Designing a minibinder against the repressor NrdR

The starting design is a helical minibinder of 78 residues. Its target is the transcriptional repressor NrdR from a Chloroflexota bacterium, possibly just one domain of that protein.

Target sequence: MPCPRCGHPETRVLSLQLVQASLRRQRECVNCGYHFATSERIERAGLVVIKRDGRREEYSREKLVRGVRLACAKRPVSEDQIEAVVDAVEQEIFGLGQAEVPSRRIGEAVVRRLRELDEVAYVRFASVYRQFRDIDSLLDEIAELKEWKRRVQETQHQLPLALGDDGLVVEPKL

Starting binder sequence: MSRLRRALRRYREFERRSSSRREVARQIPQFFFEFMSIFYEYDDEDDLEFLEQALRLMSRDYRRYGFDREAEVLAFLI

The predicted pose of the binder on its target:
């Protein structure tokens, strides 16, 4: 693995972690001492995404990561959490064992995981993938999210989230 | 020019026209869902800054015409 700073072909592995479906290595260049990280994962060739208009597109992990990252912009969500969401979605989708998957299936898998991670990111992403056509549908989605979080808080013996009379969600501290 | 920037320009033209409460209620949802679709579906050079600007403008316009709940929904997404 050539060093990204000086191009030397040899690096020393300082640490190795298995993170979800990826092998993460911290590396040091043996020539200039630069520290950087690399990730390895099994490539899953040949999965086709069927778009809503019927077009076919090869699945791209990078495109999915970017979409999730955009939903999480300016939110208290780390890059590792974003990668974990994408890894979980991939496990679900590739676990189906099918050569083709509808894009809405991927979108729903993302939405389910964002619901547990960040309320704003969830609503941002859901507003596109659930094809809401009016603001009232979005208000209903926010109300359903608040009810789901209330049920989760009760099982943890926590106080429920505070709700305004307008139906907007007050996000709990994570 | 990105599709998001072009859509924002069209929204600003809508803002400059005389608008009624009825027209605001009809038009802003169409603009909002167009912005969200462009931002997430095309995923090219669109900028979060332009989306945030559009949401702020639409939320402000909603509030100006008395649509406080809708304004808060859009502000929630910023």

The binder meets the target mainly through its second and fourth helices. Along helix 2, Pro29, Phe32 and Phe33 cover the target's Phe132 to Ile135 and Leu138, while Met36, Phe39 and Tyr40 lie against a surface that includes the target's Leu70, Ala71, Arg124 and Val128. Helix 4 sets Glu70, Val73, Phe76 and Leu77 against the target helices bearing Val120, Val123, Ile135 and Ile142. In between, the binder's loop residue Asp43 meets target Arg66, and Glu52 of helix 3 forms a salt bridge with target Lys74.

All structures here are computed, and each verdict on binding is a prediction from a modeled interface, not a measurement. Every candidate is made from the best design so far and compared with it. Mutations always refer to the binder.

1. L77W leaves the binder with weaker predicted binding. Leu77, at the end of helix 4, rests against the target's Val123 and Arg124, and its backbone forms a hydrogen bond with Arg124. With tryptophan, the binder cannot be placed reliably on the target, so there are no new contacts to read. The indole ring may be too bulky for the space that leucine fills. The starting design remains the best so far.

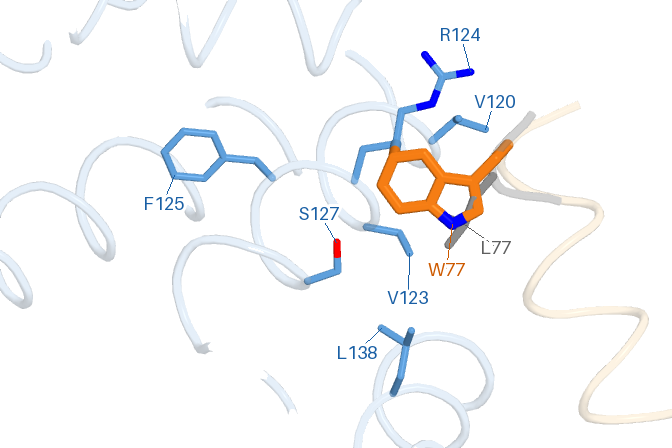
L77W near target Val123, Arg124 and Leu138, with the old side chain in gray, the new one in orange and target residues in blue. Each close-up shows one of several predicted models, with close polar atoms joined by dashes; a bond that most other predictions lack is treated as absent in the text.

2. The likely effect of S37R is that binding gets stronger. Ser37, on helix 2, only grazes the target's Val128, and the arginine makes no consistent contact with the target at all. The contacts therefore do not explain the gain. Arginine generally suits a helix better than serine does, so an effect on the binder's own structure is one possibility. S37R is carried forward.

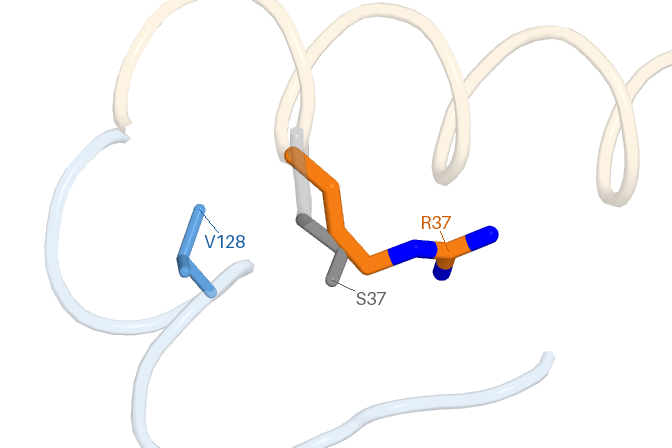
S37R shown with target Val128.

3. Basically, M36L pushes predicted binding downward. Met36 extends from helix 2 to lie against the target's Arg124, whereas leucine only brushes Ser127 and Val128. Elsewhere, the binder's Leu77 loses its packing against Arg124, and its Glu70 is no longer close to target Asp136. Both side chains are hydrophobic, so the difference probably lies in shape: long, flexible methionine can reach a surface that shorter, branched leucine misses. Met36 stays.

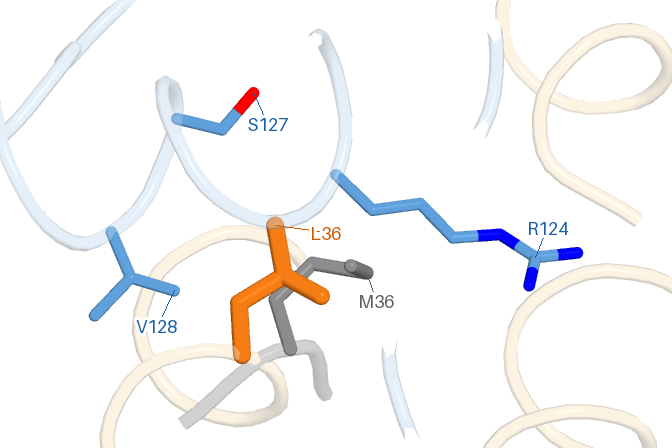
M36L with target Arg124, Ser127 and Val128.

4. For M36D, the predicted change in binding is a large decrease. One might expect aspartate to pair with the target's Arg124, which Met36 touches, but the candidate has no dependable bound arrangement. Taken with the leucine result, this suggests that the position needs both reach and nonpolar surface. Aspartate offers neither, and its charge would be costly to remove from water. The mutation is dropped.

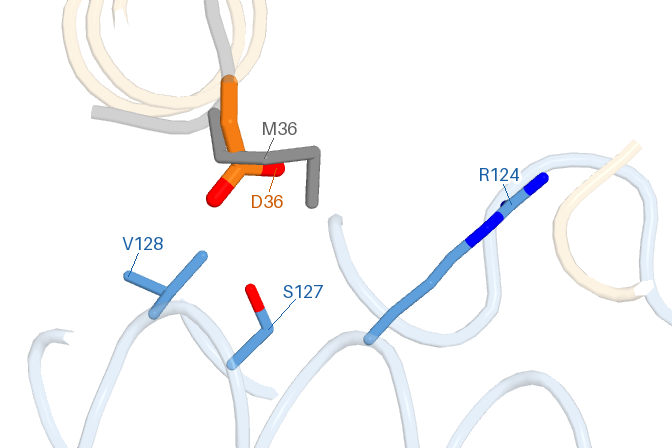
M36D with target Arg124, Ser127 and Val128.

5. D43G leaves the design a stronger binder in the model. In the best design so far, Asp43 sits in the loop after helix 2, touching the target's Arg66 and forming a salt bridge with it. Glycine gives up that pairing and makes a backbone hydrogen bond to Arg66 instead. Glycine can adopt backbone angles that other residues find difficult, which may let the loop settle into a better position. Notice also that a salt bridge open to water often contributes little. D43G joins S37R in the best design so far.

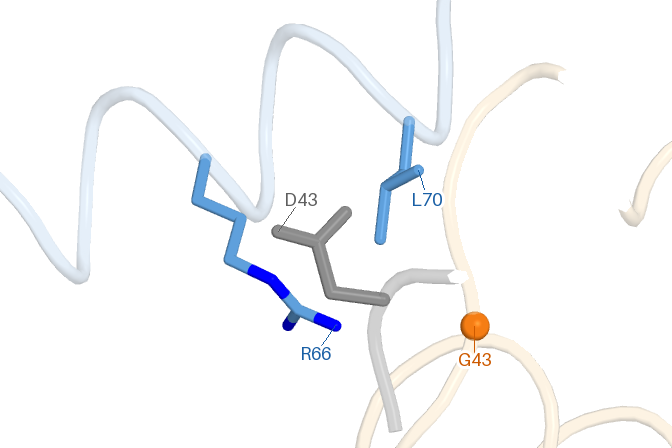
D43G beside target Arg66 and Leu70.

6. The likely effect of R69K is that binding gets neither stronger nor weaker. The binder's Arg69, on helix 4, forms a salt bridge with target Asp136 and leans against Leu139. Lysine keeps the Leu139 contact, presumably through its hydrocarbon stem, but loses the salt bridge. That charge pair thus seems to add little. With nothing gained, Arg69 is retained.

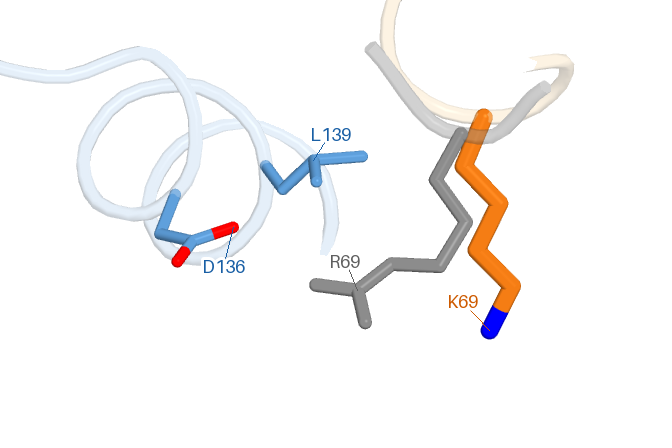
R69K with target Asp136 and Leu139.

7. Basically, E70S moves predicted binding nowhere. Glu70, also on helix 4, lies against the target's Ile135 and brings its negative charge close to that of Asp136. Serine removes the like-charge pairing but has only marginal contact with Ile135. The two effects may cancel, or neither may matter much. The best design so far keeps Glu70.

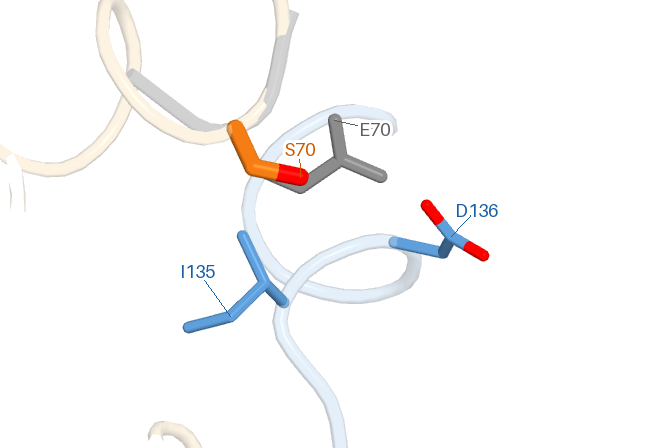
E70S with target Ile135 and Asp136.

8. For E70M, the predicted change in binding is essentially none. Methionine removes the charge near the target's Asp136, preserves the contact with Ile135 and adds Leu139. On helix 2, the binder's Phe32, Phe33 and Met36 also gain contacts with target Ser127, Ile135 and Val128, respectively. This looks like a better interface, yet the prediction does not reward it, and the contacts do not say why. The mutation is not kept.

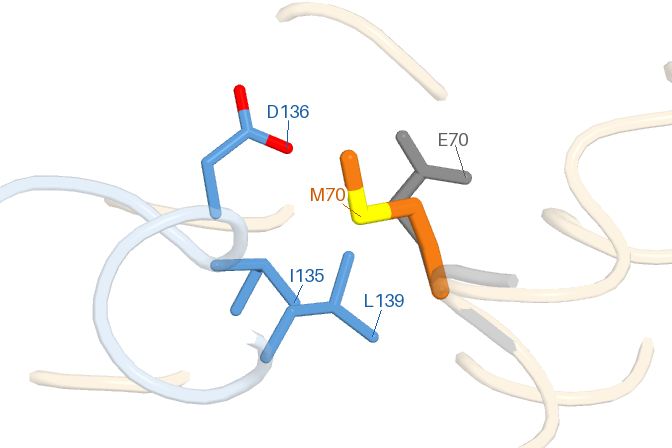
E70M with target Ile135, Asp136 and Leu139.

9. F76L leaves the design a weaker binder, as modeled. Phe76, near the end of helix 4, spans the target's Glu119, Val120, Val123 and Ile142, and leucine holds on to Val120 alone. Elsewhere, the binder's Phe33 trades target Leu138 for Ile135, and its Val73 loses Ile135. Hydrophobic character is apparently not enough here: the broad ring seems necessary to bridge the two target helices. Phe76 stays.

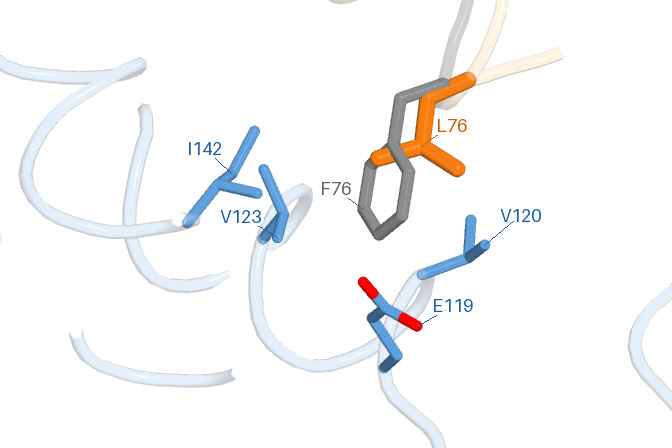
F76L with target Glu119, Val120, Val123 and Ile142.

10. The likely effect of F76Q is that binding gets much weaker. In place of the ring's broad contact, glutamine only skims the target's Val120 and Lys146. The binder's Val73 again loses target Ile135, and new contacts from Phe32 and Phe33 to target Ser127 do not make up the loss. Leucine at least offers nonpolar surface to this largely hydrophobic patch, while glutamine brings a polar amide, which plausibly explains the steeper fall. The candidate is set aside.

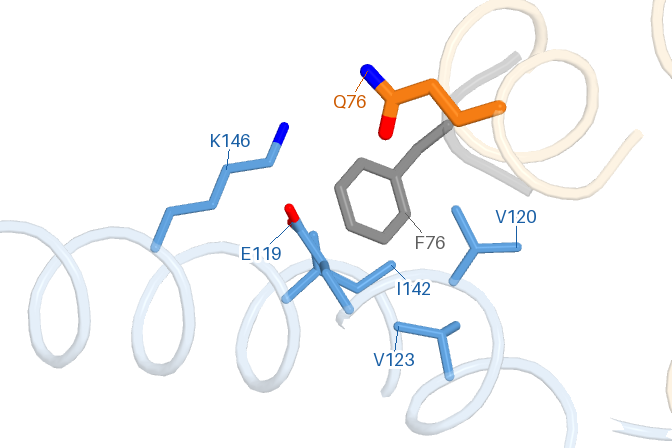
F76Q with target Glu119, Val120, Val123, Ile142 and Lys146.

11. Basically, Y40F pushes predicted binding sharply upward. In the best design so far, Tyr40 of helix 2 is surrounded by the target's Leu70, Ala71, Arg124, Phe125 and Val128, and its backbone hydrogen bonds to Arg66. Phenylalanine keeps all of this and adds Gly67, while the neighboring binder residue Glu41 gains a backbone hydrogen bond to Arg66. The only chemical difference is the hydroxyl, which shows no hydrogen bond to the target. Removing it probably spares the cost of burying an unpaired polar group and lets the ring sit more snugly. Y40F is carried forward with S37R and D43G.

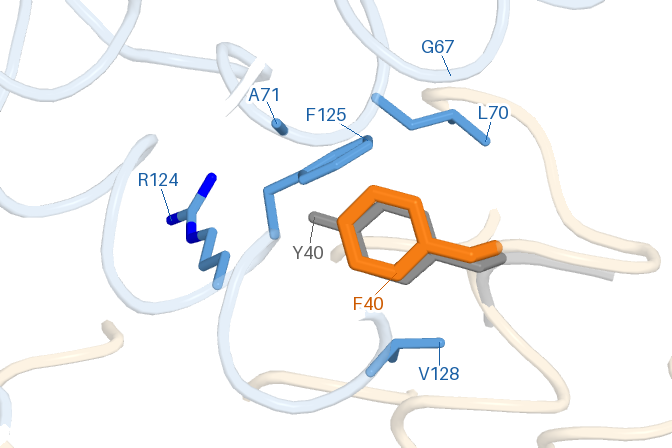
Y40F among target Gly67, Leu70, Ala71, Arg124, Phe125 and Val128.

12. For L74K, the predicted change in binding is a steep decrease. Leu74, on helix 4, has only a glancing contact with the target's Ile135, yet with lysine the model finds no trustworthy placement for the binder. So slight a contact hardly accounts for the result. Leucine may help hold the binder's own helices together, or lysine may put a charge where water cannot reach it. Leu74 is retained.

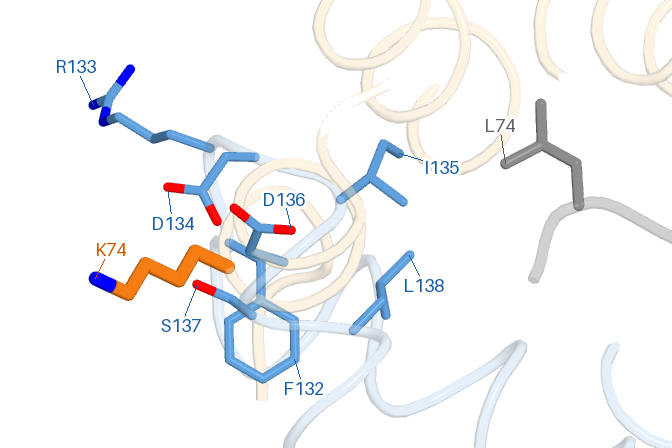
L74K laid onto the earlier design's pose, with the target stretch from Phe132 to Leu138.

13. F39T leaves the binder with a weaker predicted hold. Phe39, on helix 2, rests against the target's Leu70, whereas threonine makes only faint contact with Leu70 and Arg66. On helix 3, packing against target Lys74 passes from the binder's Leu48 to Glu52. Threonine is probably too small and polar to cover the leucine as the ring does, and its branching near the backbone is also less suited to a helix. Phe39 stays.

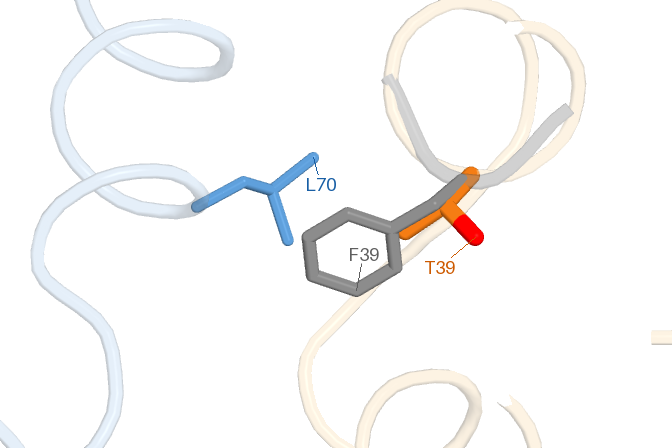
F39T beside target Leu70.

14. The likely effect of E70Y is that binding stays about the same. Tyrosine lies against the target's Ile135, Asp136 and Leu139, and replaces glutamate's like-charge approach to Asp136 with a hydrogen bond. Small polar, long nonpolar and aromatic replacements have now all matched glutamate. The reasonable inference is that this position is tolerant and contributes little, however attractive its contacts look. Glu70 remains.

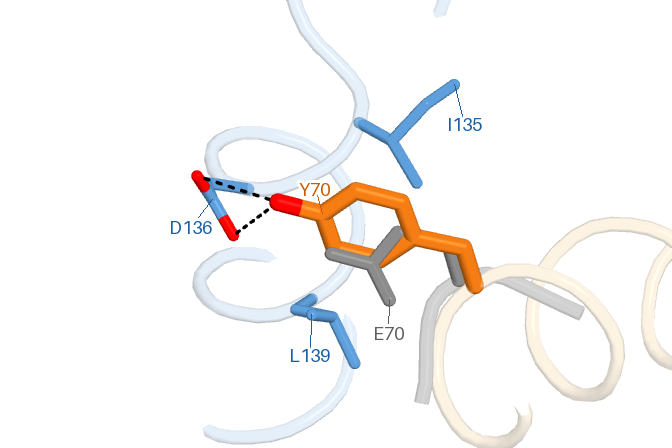
E70Y with target Ile135, Asp136 and Leu139.

15. Basically, F33E pushes expected binding downward. Phe33, on helix 2, covers the target's loop residues Phe132, Arg133 and Asp134 along with Leu138. Glutamate retains only a light touch on Phe132, and the binder's Pro29 loses target Ile135. No salt bridge to Arg133 appears. The loop carries charges, but it seems to favor a broad nonpolar face lying across it. The mutation is not adopted.

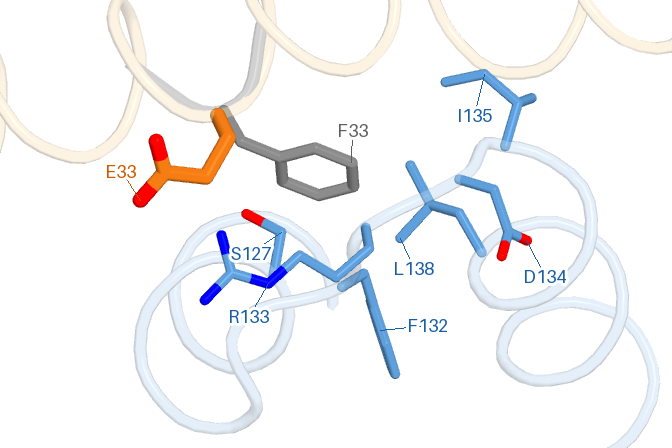
F33E with target Ser127, Phe132 to Ile135, and Leu138.

The best design overall is candidate 11, which carries S37R+D43G+Y40F. Its predicted binding is far stronger than that of the starting design, and its interface is modeled with confidence.

Final binder sequence: MSRLRRALRRYREFERRSSSRREVARQIPQFFFEFMRIFFEYGDEDDLEFLEQALRLMSRDYRRYGFDREAEVLAFLI

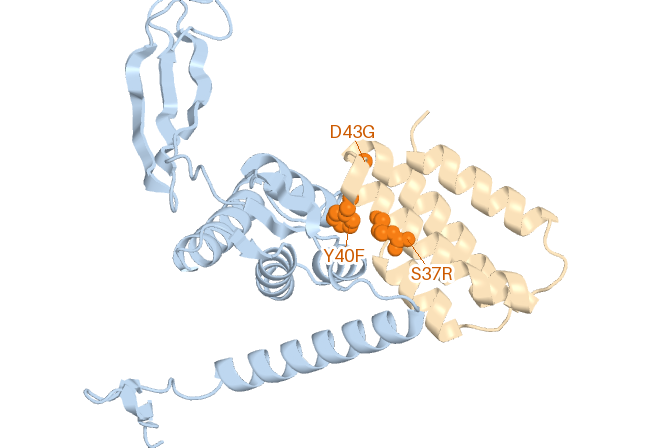
The whole final complex, with the target in pale blue, the binder in pale orange and the side chains that differ from the start as orange spheres.

What does this target want from a binder? The predictions favor well-fitted nonpolar side chains on helices 2 and 4. They favor phenylalanine at binder position 40, without a hydroxyl, in the pocket around target Ala71 and Phe125. They also favor phenylalanine at 33 over the target's Phe132 loop, at 39 against target Leu70, and at 76 between target Val120 and Ile142. Position 36 does best with methionine's reach toward target Arg124, and positions 74 and 77 with leucine, though only one alternative is tested at each of those two.

Beyond this hydrophobic set, the predictions favor glycine at 43, with backbone hydrogen bonds to target Arg66, and arginine at 37, for reasons the contacts leave open. Binder positions 69 and 70, near target Asp136, tolerate the changes tried but gain nothing from them. The changes to avoid, on these predictions, are smaller or polar replacements for the interface phenylalanines, a shorter side chain at 36, tryptophan at 77, and the charges tried at 33, 36 and 74.